Q: What surface of the target, a phage portal protein, does this antibody Fv cover?

Target: MVSGLKAFLKQNKKGEETKDVLLPSFEEPVKIRVLSAREADLINDRCFVNKPGRNGRQERVFDGVKYNREICIASIVVPDLNDKELQDSYGTMGASELFGTMFNWGESALILEAVTELSGINQTFQDKVDEAKN

Starting design: VH: QITLKESGPTLVKPTQTLTLTCTVSGFSVSTHEVNWIRQPPGKALEWLGVIFPLGLKFYNAAFMSRLTITKDNSKNQVVLTMNNMDPVDTATYYCARLSHLKDDEEEDYWGQGTLVTVSS VL: DIQMTQSPSSLSASVGDRVTITCKASQDIYNHLAWYQQKPGKAPKLLIYDASSRATGVPDRFSGSGYGTDFTFTISSLQPEDIATYFCQQEREPSLTFGQGTKLEIK

A: It covers a mostly helical patch. Heavy-chain V50, F52 and F58 and light-chain P94 and L96 surround target W105, while the CDR-H2 backbone hydrogen-bonds to target E113. Numbering is sequential along each chain. All structures and binding effects here are computed, not measured.

Q: What does heavy-chain F52S/L54Y with light-chain N31L do? The phenylalanine contacts target W105, A109 and E113, the leucine meets E113, and the asparagine grazes T101.

A: The calculation strongly disfavors it and finds no reliable pose. Losing the ring beside target W105 is a plausible cause.

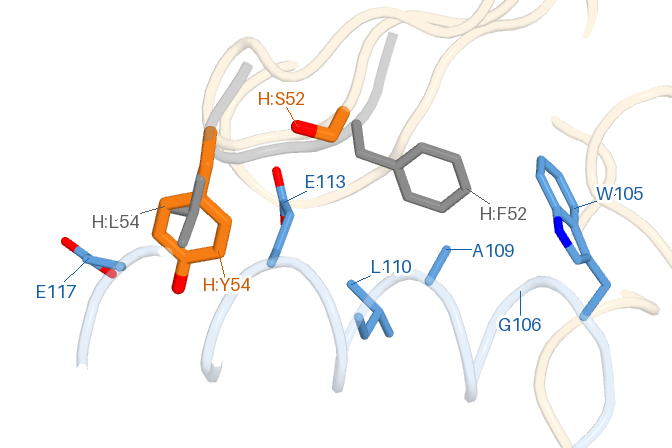
Heavy-chain F52S/L54Y overlaid on the earlier pose near target W105 and E113, with old side chains gray, new ones orange and target residues blue. In every panel, a dashed line is a polar contact in that particular model; the discussion ignores those that don't recur across predictions.

Q: And heavy-chain F52R/G55L/Y59F? Besides that same ring, this replaces a glycine bonded to target E113 and a tyrosine brushing Q126 and K133.

A: It is expected to be a much weaker binder, with no dependable placement. Arginine may suit the hydrophobic patch poorly, and leucine may strain the loop.

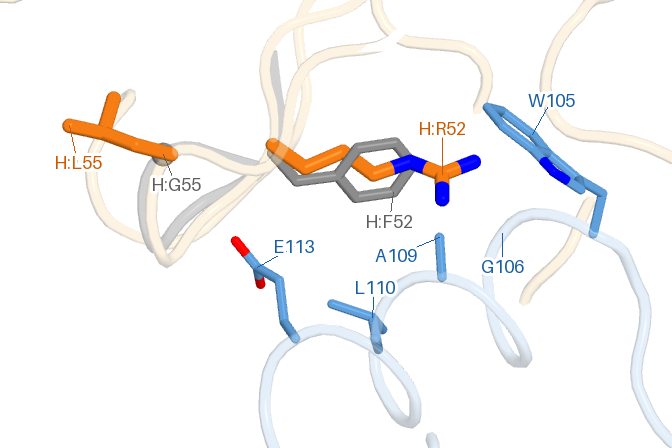
Heavy-chain F52R/G55L overlaid on the earlier pose near target W105 and E113.

Q: What about heavy-chain T31D/S99F/K102H with light-chain E91Q? The threonine and serine lack steady contacts, the lysine grazes target P24 and S25, and the glutamate grazes W105.

A: The predicted effect is positive, making this the running best. Heavy-chain F99 rests against target W105 and G106, and light-chain Q91 forms a backbone-to-backbone hydrogen bond with that tryptophan. Enclosing it more fully probably helps, though no substitution is isolated.

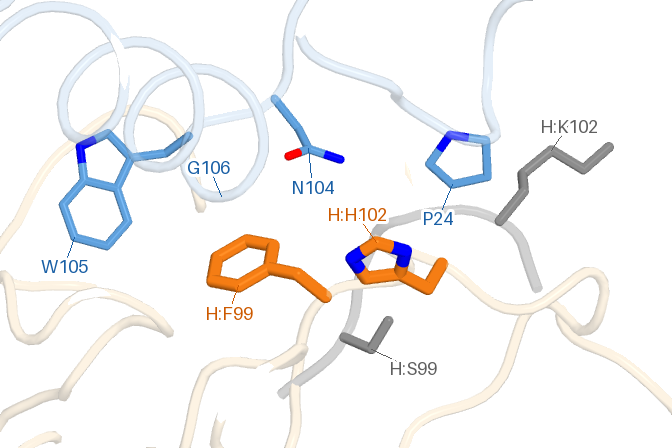
Heavy-chain S99F/K102H with target P24, W105 and G106.

Q: How does heavy-chain L54H with light-chain H32W/P94N fare? The leucine meets target E113, the histidine bonds to the backbone of G100 and F103, and the proline touches W105.

A: It is heavily disfavored by the calculation, and its pose is uncertain. Tryptophan may be too bulky to replace histidine against the target backbone.

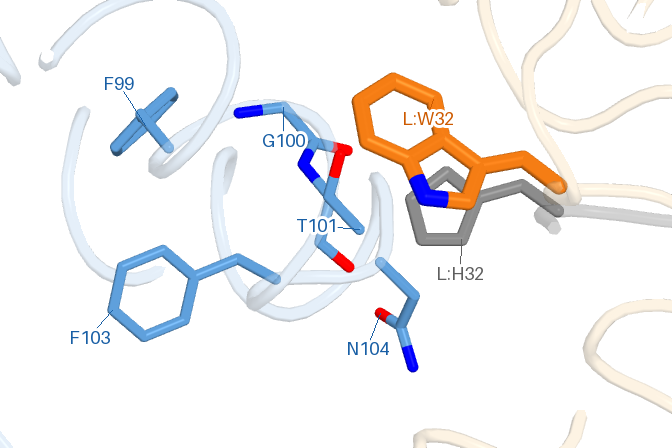
Light-chain H32W overlaid on the earlier pose near target G100 and F103.

Q: Take heavy-chain Y59T/F99S with light-chain H32Y. The old tyrosine has no steady contact, the phenylalanine covers target W105 and G106, and the histidine makes those backbone bonds.

A: This is expected to be a weaker binder. Light-chain Y32 bonds to the backbone of target T101, F103 and N104, but heavy-chain S99 holds no contact. The lost ring likely outweighs any gain.

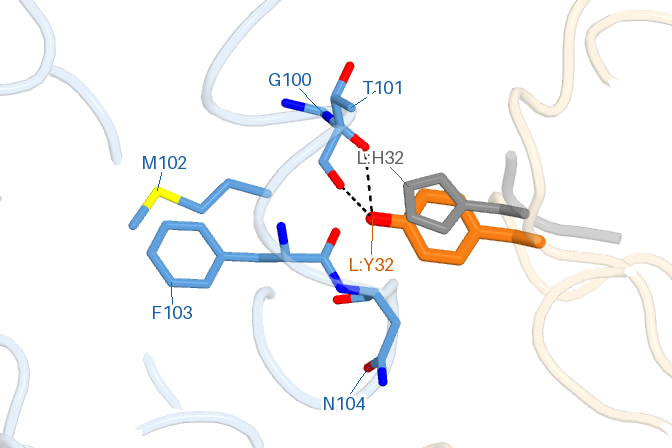
Light-chain H32Y with target T101, F103 and N104.

Q: What of heavy-chain L54I/L56M with light-chain R92N/E93H? Both leucines contact target E113, the second also L112. The arginine sits near target R69, and the glutamate touches V65.

A: The predicted effect is strongly negative. No trustworthy pose emerges, so contacts cannot show which loop is responsible.

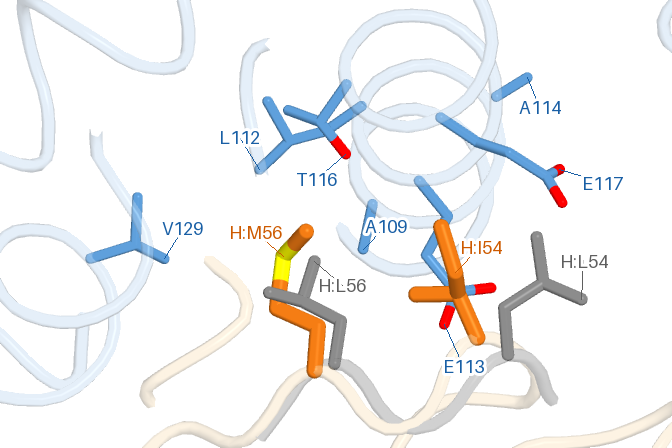
Heavy-chain L54I/L56M overlaid on the earlier pose near target L112 and E113.

Q: And heavy-chain L54K/L101V with light-chain N31K? The first leucine meets target E113, the second covers G106, E107 and L110, and the asparagine skims T101.

A: The calculation favors it, and it becomes the running best. Heavy-chain K54 keeps the backbone bond and adds a salt bridge to target E117, despite nearby K19. That may offset heavy-chain V101 reaching only target L110. Light-chain K31 has no steady partner.

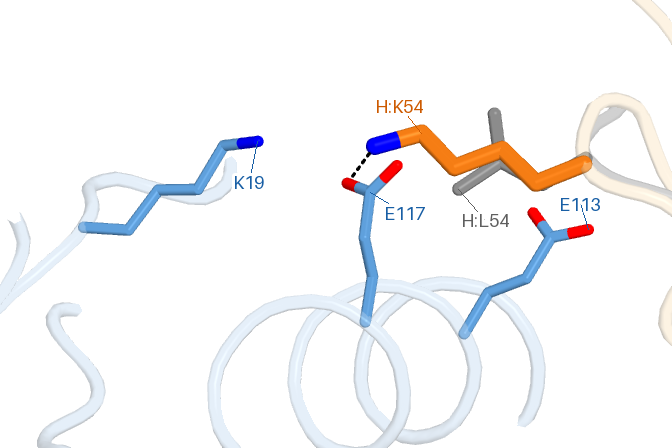
Heavy-chain L54K with target K19, E113 and E117.

Q: What follows from heavy-chain K54L/V101L/D108A? The lysine pairs with target E117, the valine touches L110, and the aspartate has no stable contact.

A: This is expected to be a stronger binder and is carried forward. Heavy-chain L54 still touches target E117 without the salt bridge, and heavy-chain L101 regains target G106 and E107. Broader packing may help. Yet this design also beats the earlier running best that had both leucines, differing only by heavy-chain D108A and light-chain N31K. Their direct contacts do not explain that advantage.

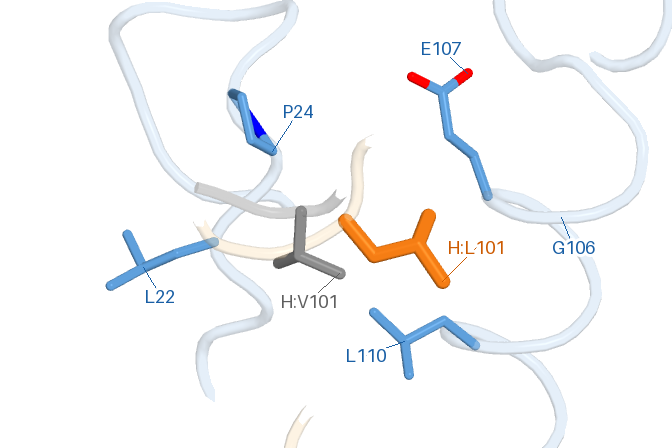
Heavy-chain V101L with target G106, E107 and L110.

Q: Consider heavy-chain F52L/F58P/Y59E with light-chain L96V. Both phenylalanines and the leucine lie against target W105, while the tyrosine brushes D130 and K133.

A: The predicted effect is large and negative. The pose shifts, and heavy-chain positions 50, 52 and 58 all lose target W105, although light-chain V96 retains it. Removing two rings probably dismantles the pocket, and proline may distort the backbone.

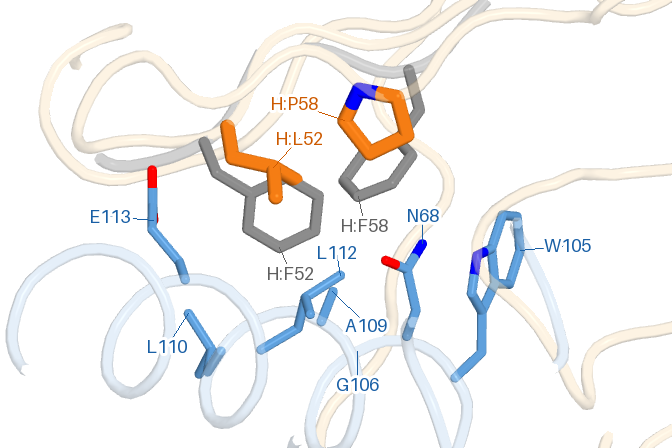
Heavy-chain F52L/F58P with target W105, A109 and E113.

Q: How about heavy-chain F52R/L54Y/F58L/Y59I? It changes the same three aromatic residues, plus the leucine against target E113 and E117.

A: A far weaker binder is expected, with no settled pose. Again, the rings around target W105 are likely missed.

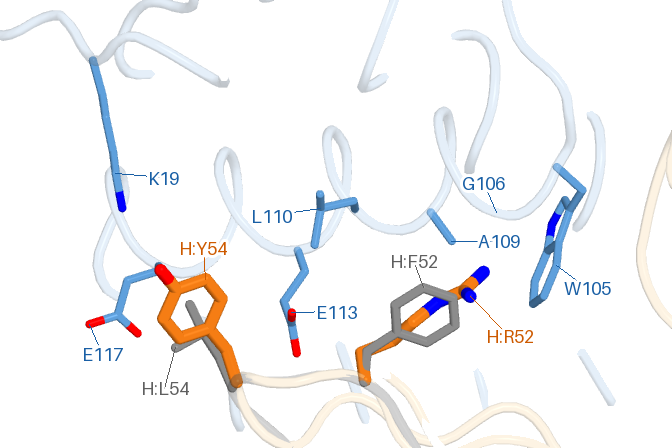
Heavy-chain F52R/L54Y overlaid on the earlier pose near target W105 and E117.

Q: What does heavy-chain K57N with light-chain Y30N/R92M do? The lysine's backbone bonds to target Q126, the tyrosine covers E97, G100 and T101, and the arginine neighbors R69.

A: The calculation strongly disfavors it. Light-chain N30 hydrogen-bonds to target T101 and the like-charge pairing disappears, but the tyrosine's packing and the bond to target Q126 are gone. Those losses appear to matter more.

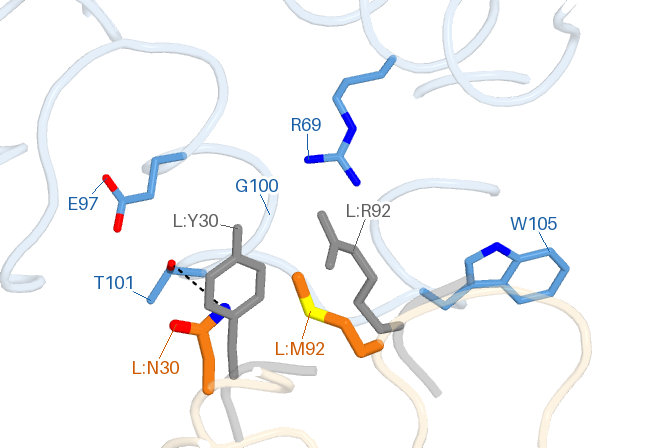
Light-chain Y30N/R92M with target R69, E97 and T101.

Q: And heavy-chain G55Q/L56Y/F99S? The glycine and leucine bond to target E113, the leucine also touches L112 and F125, and the phenylalanine spans N104 to G106.

A: The predicted effect is sharply negative, leaving the pose unresolved. Larger side chains may crowd CDR-H2 while serine uncovers target W105.

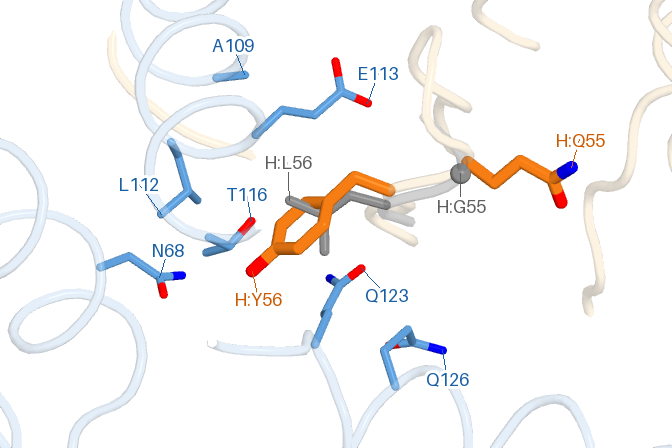
Heavy-chain G55Q/L56Y with target L112 and E113.

Q: What about heavy-chain P53Y/L56K/L101M with light-chain K31N? The proline and the second leucine share target L110, the first leucine contacts L112, E113 and F125, and the lysine grazes T101.

A: It is expected to be a much weaker binder and has no credible pose. Placing a charge against target L112 and F125 could be costly, as could replacing the compact proline.

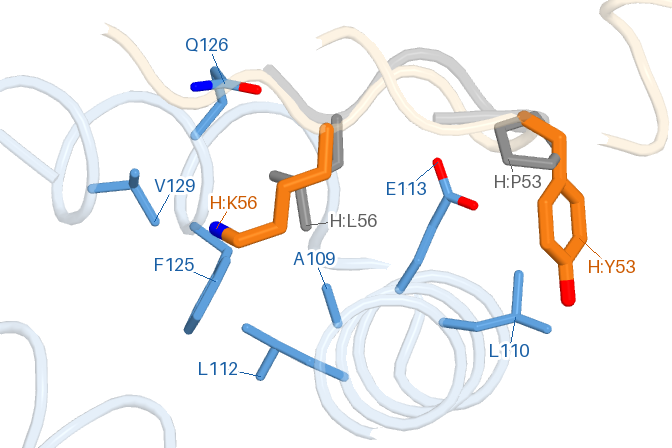
Heavy-chain P53Y/L56K overlaid on the earlier pose near target L110, L112 and F125.

Q: How does heavy-chain F52L/K57Q with light-chain H32Q/L96M compare? The phenylalanine and leucine flank target W105, the lysine bonds to Q126, and the histidine bonds to the backbone of G100, T101 and F103.

A: It is disfavored by a wide margin in the calculation, with no reliable placement. Disturbing the pocket and its neighboring hydrogen bonds together may be the reason.

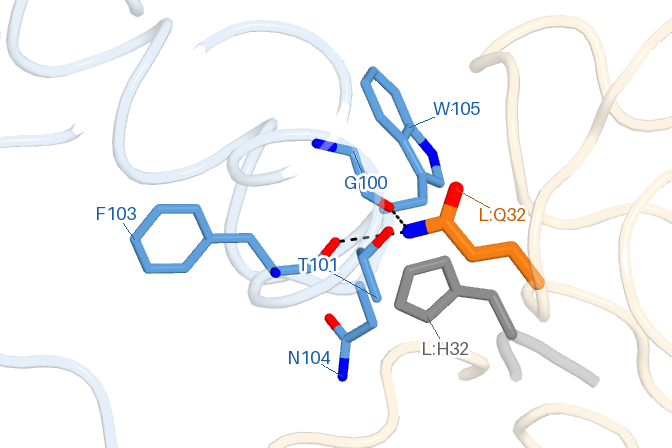
Light-chain H32Q with target G100, T101 and F103.

Q: Which design comes out best overall?

A: The one carrying heavy-chain T31D/S99F/K102H/D108A and light-chain N31K/E91Q. It is expected to be a far stronger binder than the start, and its interface is modelled with confidence.

Sequence: VH: QITLKESGPTLVKPTQTLTLTCTVSGFSVSDHEVNWIRQPPGKALEWLGVIFPLGLKFYNAAFMSRLTITKDNSKNQVVLTMNNMDPVDTATYYCARLFHLHDDEEEAYWGQGTLVTVSS VL: DIQMTQSPSSLSASVGDRVTITCKASQDIYKHLAWYQQKPGKAPKLLIYDASSRATGVPDRFSGSGYGTDFTFTISSLQPEDIATYFCQQQREPSLTFGQGTKLEIK

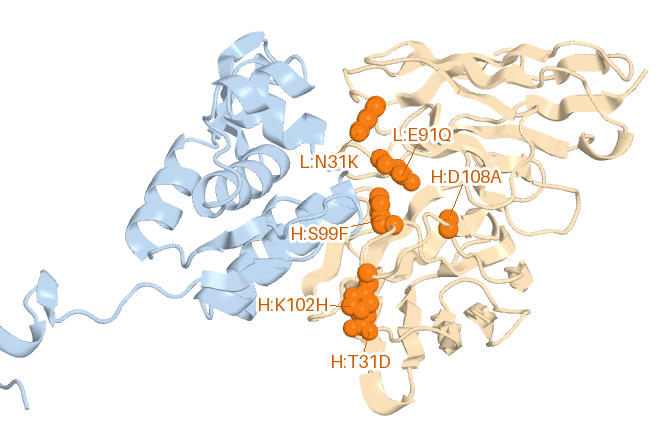
The final complex, with the target pale blue, the binder pale orange and side chains that differ from the start as orange spheres.

Q: What does this target want from a binder?

A: The predictions favor a hydrophobic enclosure for target W105: aromatic rings at heavy-chain 52, 58 and 99, backed by heavy-chain V50 and light-chain P94 and L96. They favor a heavy-chain 54 to 56 backbone bonded to target E113, with glycine in the middle and leucine, or possibly lysine, first. Leucines at heavy-chain 56 and 101 cover target L112 and L110. Light-chain Y30 adds aromatic packing, while light-chain H32 and Q91 bond to the target backbone.

Because substitutions come in groups, individual preferences remain inferences. Still, the predictions argue against stripping rings from the tryptophan pocket, putting charges on hydrophobic contacts, or crowding the hydrogen-bonding loops.